Engineer: This site mixes exposed hydrophobic side chains with basic and acidic ones, across strands and loops. How does an antibody cover the greasy patches while pairing the charges?

Analyst: That is the problem posed by this lipocalin-like domain-containing protein from Pedobacter. Every structure and binding effect here is a prediction model's presumably reasonable guess, not a measurement.

Engineer: The target sequence is: MAFVALLFIACNGISQNNITGTYVNHASSEFSVADDTLIVEHDKDHNYLIHRTTKFQVIDEAGKKGRPQHETEEWKAVFDEGSQSMTENRKGRIISFDLTKGILTLENSTYQRIN

The starting Fv, with heavy (HC) and light (LC) chains each numbered sequentially, is: VH: QVQLVQSGAEVKKPGSSVKVSCKASGGTFRNYVYSWVRQAPGQGLEWMGGIIPLTGIANYAQKFQGRVTITADESTSTAYMELSSLRSEDTAVYYCARGERGYLYFEFWGQGTLVTVSS VL: DIVMTQSPDSLAVSLGERATINCKSSQSLFDLDDFAHALAWYQQKPGQPPKLLIYWASTRASGVPDRFSGSGSGTDFTLTISSLQAEDVAVYYCQQHLELPATFGQGTKVEIK

Predicted structure:
């Protein structure tokens, strides 16, 4: 009885459109290697908070990786019902979601949902 | 090929409003960012805000929040900037500028619109 | 807001000589999306709108002559005109394009000596 009741609560939460969660991207190029994490959290009404952590190493002209570094950013974003997207406040970039594939797209960069 | 054509010069009294237009050609209007940058006489450049016509969402510099309204009309490929409660220090040339979405540098500029605020 | 400070305020350079303009930002302009410094340079001639010369600190915009080059990192940036031409007489502005609001330096006027 208690186990079945908990499953019903969890299933009801899962059945809603839910864009909150943790989204990750790994990218590498001739000039850098980076692991980028976006944690999307609902605030109030159409407002969201996005917590970014970027862990990276810059690659110099000789191909040598620099020291590991990390930076954090905090974004506010407003979800727009008409466009079904968010605009974040730091650069005005458009964020969209594909809930079927578990993908967040920040302009042209894709992040995979892990939770 | 890309062209931004702005409305003509205006003379305004303190306390009134001005609305400047910026008609765009070249490319697909809705896909870019249209920003407004002003330059007071003998002064530098000041970003006021911008809009993405695709979403209709505008962003404003805090200094102008509450006094500036930026809009876009896709049917005419025209961006607008309205500045209210005008003061003499709002006398400036107002430029519209186009950039790519997600990037805050401006490759294309309108010719500028002189707005003079005097009593 | 990121404050941009240029030096000098004005500069007189002989034709064919090198002109150097410095720009300093109040914080690092290193961009975590493009892994480059978000610094642009504009040229403005009297009665004209600004014209983009350089973005990402060192990338020349389309149609900009090779004599214009940008360099620098972190908070310190330089625009160099390797051989000044008569048509280069203008005011030059740096601009950070890292985050909203976009902010500009106060400008550097370049004249022929």
């Amino acid at each position: 009885m208690a186990f079945v009741a908990l499953l019903f609560i969890a299933c009801n939460g899962i059945s809603q459109n839910n864009i909150t969660g943790t989204y990750v991207n790994h990218a590498s190029s001739e000039f850098s290697v980076a692991d980028d994490t976006l944690i999307v959290e609902h605030d109030k009404d159409h407002n969201y908070l996005i917590h970014r952590t970027t862990k990276f190493q810059v690659i110099d002209e000789a191909g040598k990786k620099g020291r590991p570094q990390h930076e954090t950013e905090e974004w506010k974003a407003v979800f727009d019902e008409g466009s079904q997207s968010m605009t974040e406040n730091r650069k005005g970039r458009i964020i969209s979601f594909d809930l079927t594939k578990g993908i967040l797209t920040l302009e042209n960069s894709t992040y995979q949902r892990i939770n | 090929q890309v062209q931004l054509v702005q409305s003509g010069a205006e003379v305004k009294k303190p306390g009134s409003s001005v609305k400047v237009s910026c008609k765009a050609s070249g490319g697909t209007f809705r896909n870019y960012v249209y920003s407004w940058v002003r330059q007071a006489p003998g002064q530098g450049l000041e970003w006021m805000g911008g809009i993405i016509p695709l979403t209709g969402i505008a962003n404003y510099a805090q200094k102008f929040q509450g006094r500036v309204t930026i809009t876009a009309d896709e049917s005419t490929s025209t961006a607008y900037m309205e500045l209210s409660s005008l003061r003499s220090e709002d006398t400036a040339v107002y430029y519209c500028a186009r950039g790519e979405r997600g990037y805050l540098y401006f490759e294309f500029w309108g010719q500028g619109t002189l707005v003079t605020v005097s009593s | 807001d990121i404050v941009m400070t240029q030096s000098p305020d004005s500069l007189a350079v002989s034709l064919g000589e090198r002109a150097t303009i410095n720009c300093k930002s109040s914080q690092s302009l290193f961009d975590l999306d493009d892994f480059a410094h978000a610094l642009a340079w504009y040229q403005q001639k009297p009665g004209q709108p600004p014209k983009l010369l350089i973005y990402w600190a060192s990338t020349r915009a389309s149609g900009v002559p090779d004599r214009f080059s940008g360099s620098g990192s972190g908070t310190d940036f330089t625009l160099t005109i390797s051989s000044l031409q008569a048509e280069d007489v203008a005011v030059y502005y740096c601009q950070q394009h890292l985050e909203l609001p976009a902010t500009f330096g106060q400008g550097t006027k370049v004249e022929i000596k």

Where does it sit?

Analyst: HC CDR-H2 lies against target D80, T87 and I94, and HC R101 pairs with target E107. The LC loops cover target F56 and bring acidic side chains to target R52, R90, K91 and R93.

Engineer: What happens with HC T55V and R101G plus LC L98V and L100P?

Analyst: Predicted binding is sharply reduced, with no reliable pose. Originally HC T55 and R101 rest on target I94, while LC L98 grazes target R90 and K91 and LC L100 hydrogen-bonds to R90, backbone to backbone. Glycine cannot keep the E107 salt bridge and proline lacks an amide hydrogen, but no single cause is isolated.

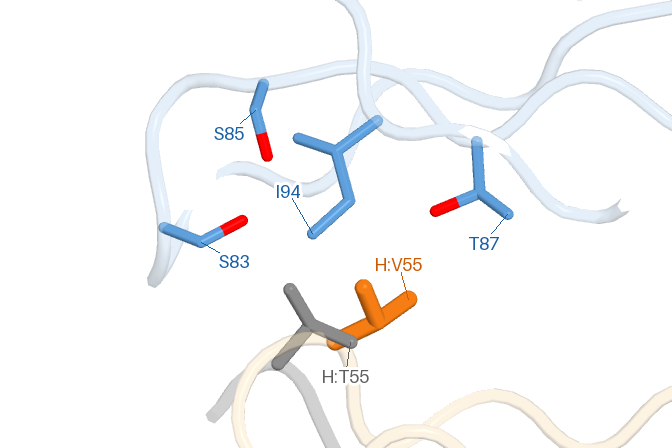
HC T55V laid onto the earlier pose near target S83, S85, T87 and I94, with the old side chain gray, the new orange and target residues blue. Throughout, dashed lines are the polar contacts of just the one model drawn; the text goes by what most predictions agree on, which may be fewer bonds.

Engineer: And HC L104Y in CDR-H3 with LC L100V in CDR-L3?

Analyst: This variant scores far below the reference, still the starting design. The tyrosine, like the leucine it replaces, only brushes the target around K91. The valine keeps the backbone bond but stops packing on target R90, and HC R101 leaves target I94. Thinner packing may contribute.

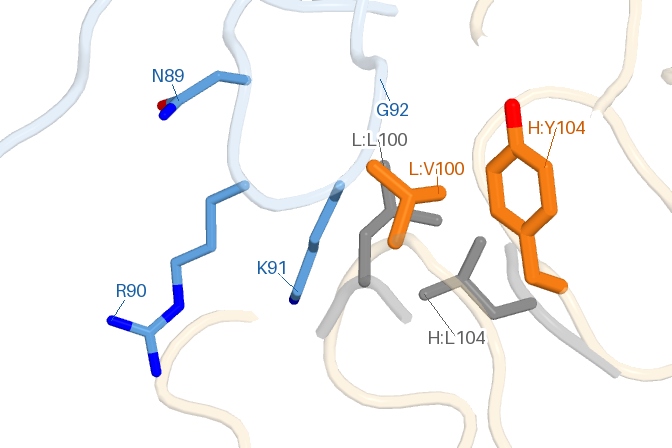
LC L100V and HC L104Y beside target N89, R90, K91 and G92.

Engineer: What about HC T55W with LC E99D?

Analyst: It is predicted to bind much worse and cannot be placed with confidence. Tryptophan may crowd the spot where threonine meets target I94, and the shorter aspartate may miss the salt bridge that glutamate makes with target R90.

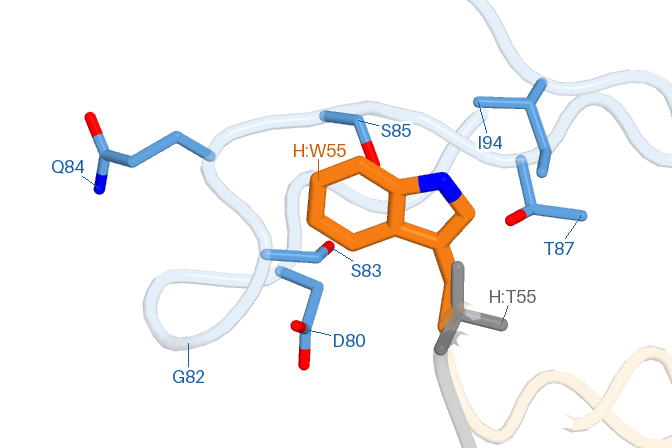
HC T55W laid onto the earlier pose near target D80, S83, S85, T87 and I94.

Engineer: How do HC L104D and LC L32M fare?

Analyst: Predicted binding is far weaker, and the pose is uncertain. In the reference, LC L32 in CDR-L1 packs on target F56 and E71 and bonds through its backbone to R52. Methionine is more flexible, and aspartate at HC 104 may be costly to bury, but either explanation is tentative.

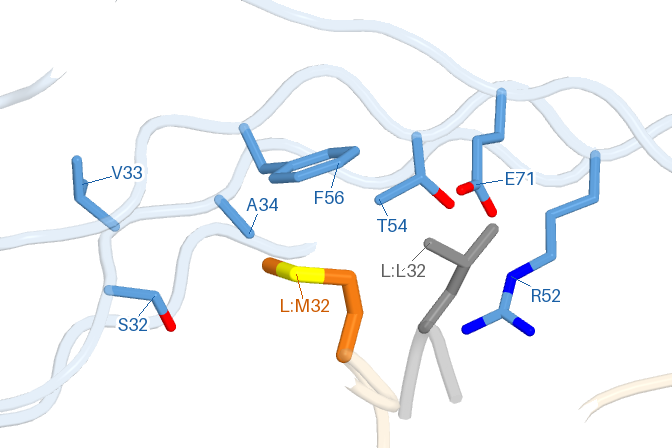
LC L32M near target R52, T54, F56 and E71.

Engineer: And HC I57F with LC L32I?

Analyst: Predicted binding is improved, so this becomes the reference. HC F57 keeps target T87 but leaves D80. LC I32 stays on target F56, trading E71 and the R52 bond for T54, while LC F35 gains target V58. Better hydrophobic fit is plausible, though neither change can take sole credit.

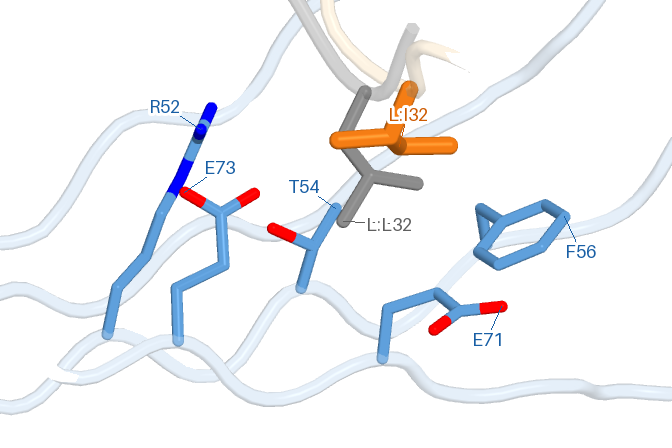
LC L32I among target R52, T54, F56, E71 and E73.

Engineer: What do HC F57E and L104P do?

Analyst: The variant is expected to be a much weaker binder. Glutamate still lies on target T87 but gains no salt bridge for its charge. Proline loses the leucine's light touch on target R90 and K91, and may distort CDR-H3.

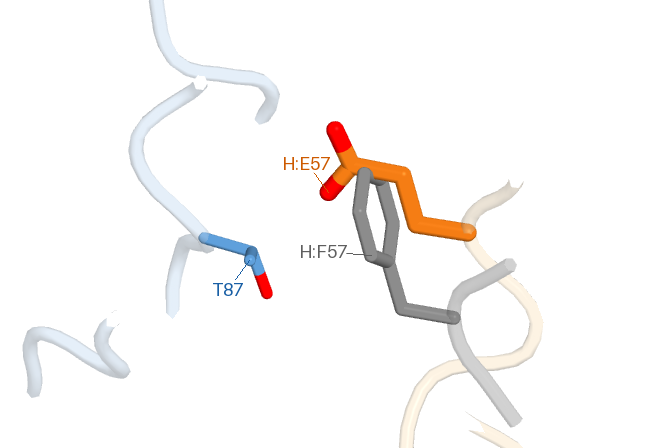
HC F57E beside target T87.

Engineer: What of HC F57T with LC L98E?

Analyst: Predicted binding is essentially unchanged, and the reference stays. Threonine keeps the contact with target T87. LC 98, which only packed on target R90, now forms salt bridges with R90 and K91. The charges match, yet the pair brings no net gain.

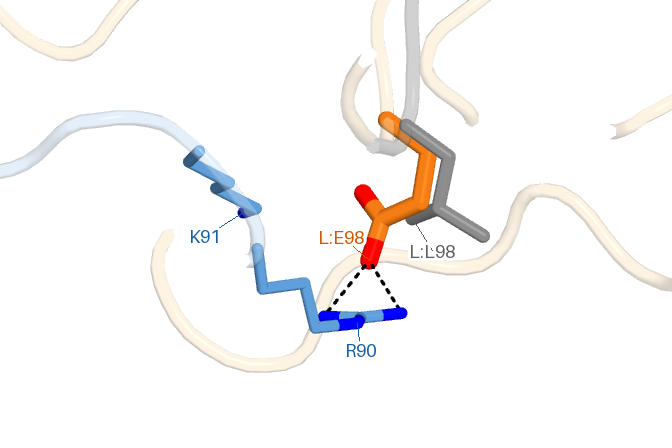
LC L98E with target R90 and K91.

Engineer: And HC L54A with LC D31N?

Analyst: It scores well below the reference, without a dependable pose. Alanine shortens a side chain that just reaches target I94, and asparagine removes the charge that pairs LC D31 with target K91. That salt bridge may matter, though it is not tested alone.

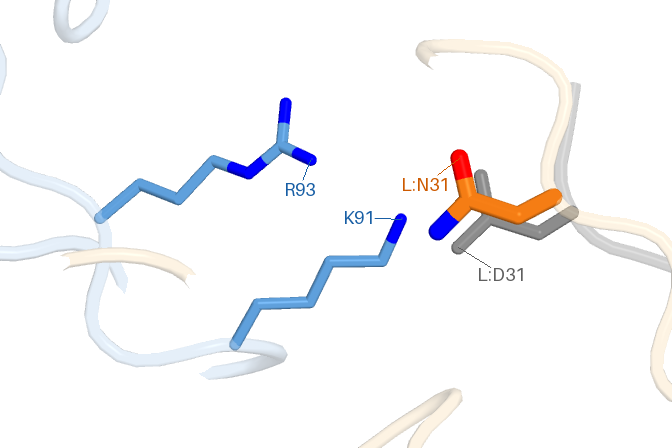
LC D31N near target K91 and R93.

Engineer: How about HC I52T, R101P and Y103K with LC L98E?

Analyst: This one is predicted to bind better, and all these changes carry forward. HC T52 packs on target I94, which isoleucine only grazed. HC P101 keeps I94 but gives up the E107 salt bridge, while HC K103 approaches E107 from a previously idle position. LC E98 again pairs with target R90 and K91, as LC D33 lets go of K91. HC L54 settles on target S83 and I94, suggesting that CDR-H2 seats more snugly.

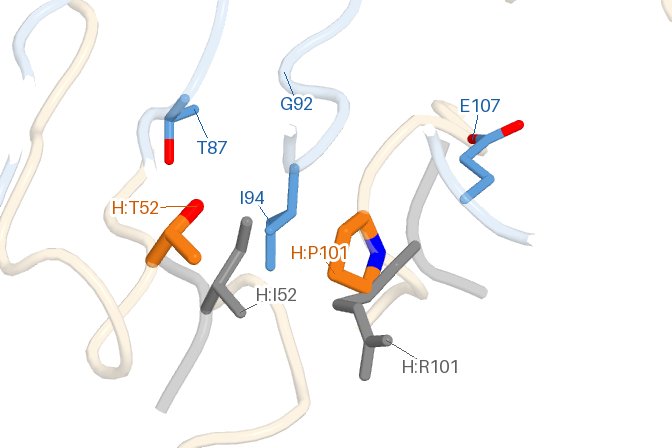
HC R101P and I52T with target T87, G92, I94 and E107.

Engineer: What follows from HC F57M and K103E?

Analyst: Predicted binding is greatly reduced. Methionine holds target T87 but loses phenylalanine's contact with V78. Glutamate makes no lasting contact, perhaps repelled by target E107. HC P101 also leaves target I94, and HC G102 loses its backbone bond to target G92.

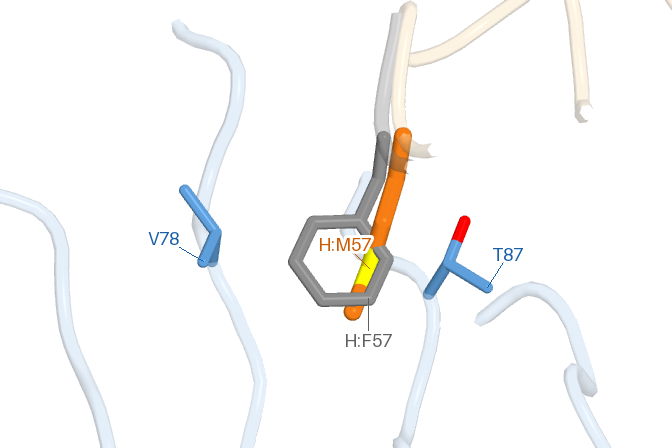
HC F57M near target V78 and T87.

Engineer: And HC L54M and G102F with LC I32T and D33Y?

Analyst: Expect a far weaker binder, despite new contacts. HC F102 spreads over target G92, R93, I94 and E107, LC T32 hydrogen-bonds to target R52 and E73, and LC Y33 reaches target L106, E107 and S109. However, glycine's backbone bond to G92 and aspartate's salt bridges to target R52 and R93 disappear, and HC 54 leaves target S83. The lost pairings may outweigh the added surface.

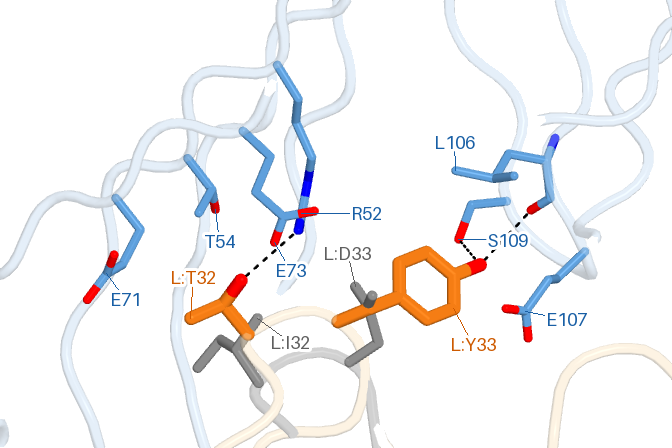
LC D33Y and I32T with target R52, E71, E73, L106, E107 and S109.

Engineer: What about HC T52I, F57I, P101D and K103Y?

Analyst: The variant is predicted to bind far worse, although three changes restore starting residues. HC 52 and 101 both lose target I94, HC 103 loses E107, and HC 57 keeps T87 but not V78. Aspartate at 101 probably suits neither greasy I94 nor acidic E107.

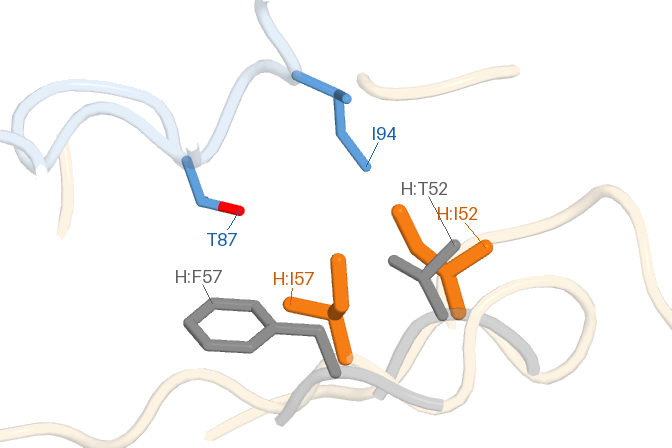
HC F57I and T52I near target T87 and I94, with the old binder laid onto the new pose.

Engineer: And LC F35I with L100I?

Analyst: It scores about level with the reference, which is retained. LC I35 stays on target F31 and swaps V58 for S32. LC I100 preserves leucine's backbone bond and its packing on target R90 and K91, so these hydrophobic swaps appear tolerated.

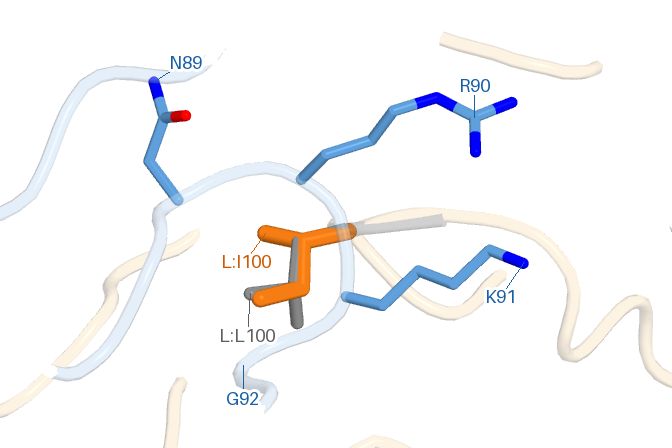
LC L100I beside target N89, R90, K91 and G92.

Engineer: What comes of HC V33A in CDR-H1 with HC F57T?

Analyst: Predicted binding is stronger, and both changes are kept. HC 33 has no stable target contact before or after. HC T57 keeps target T87 and drops V78, while HC T52 gains a hydrogen bond to T87 and the HC L54 backbone gains one to target S83. Smaller side chains may let CDR-H2 settle, but F57T also appears in a neutral variant, so the credit stays shared.

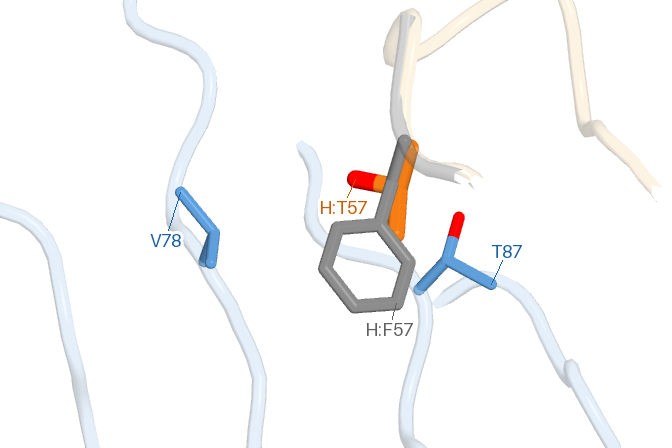
HC F57T near target V78 and T87.

Engineer: Which design is best overall?

Analyst: That last variant, with a confident pose and predicted binding far stronger than the start. It carries HC V33A, I52T, I57T, R101P and Y103K, plus LC L32I and L98E.

Its sequence is: VH: QVQLVQSGAEVKKPGSSVKVSCKASGGTFRNYAYSWVRQAPGQGLEWMGGITPLTGTANYAQKFQGRVTITADESTSTAYMELSSLRSEDTAVYYCARGEPGKLYFEFWGQGTLVTVSS VL: DIVMTQSPDSLAVSLGERATINCKSSQSLFDIDDFAHALAWYQQKPGQPPKLLIYWASTRASGVPDRFSGSGSGTDFTLTISSLQAEDVAVYYCQQHEELPATFGQGTKVEIK

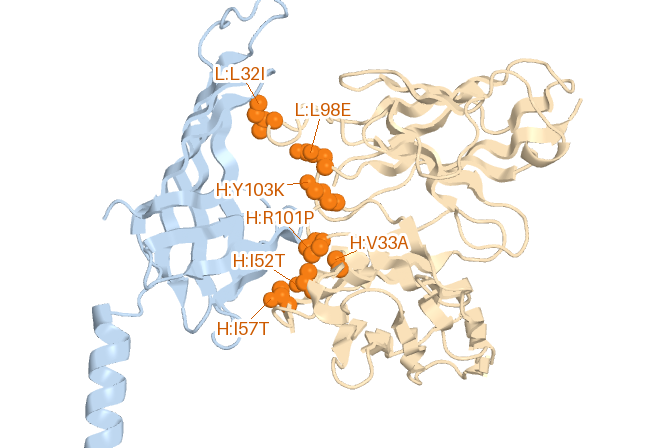
The whole final complex, with the target pale blue, the binder pale orange and side chains differing from the start as orange spheres.

Engineer: So what does this target want?

Analyst: The predictions favor LC acids at 31, 33, 98 and 99 facing target R52, R90, K91 and R93, and HC K103 pairing with target E107. They favor hydrophobic LC residues at 32, 35 and 100, against target F56, F31 and the R90–K91 loop respectively. On the HC, they favor compact threonines at 52, 55 and 57 around target T87, L54 against S83, P101 on I94 and L104 on K91. Backbone bonds from HC G102 to target G92 and LC L100 to target R90 complete the interface.

They disfavor variants that neutralize the CDR-L1 acids, put acids at HC 101 or 103, add bulk at HC 55 or 102, or replace HC L104. Since changes always come in groups, each preference remains an inference.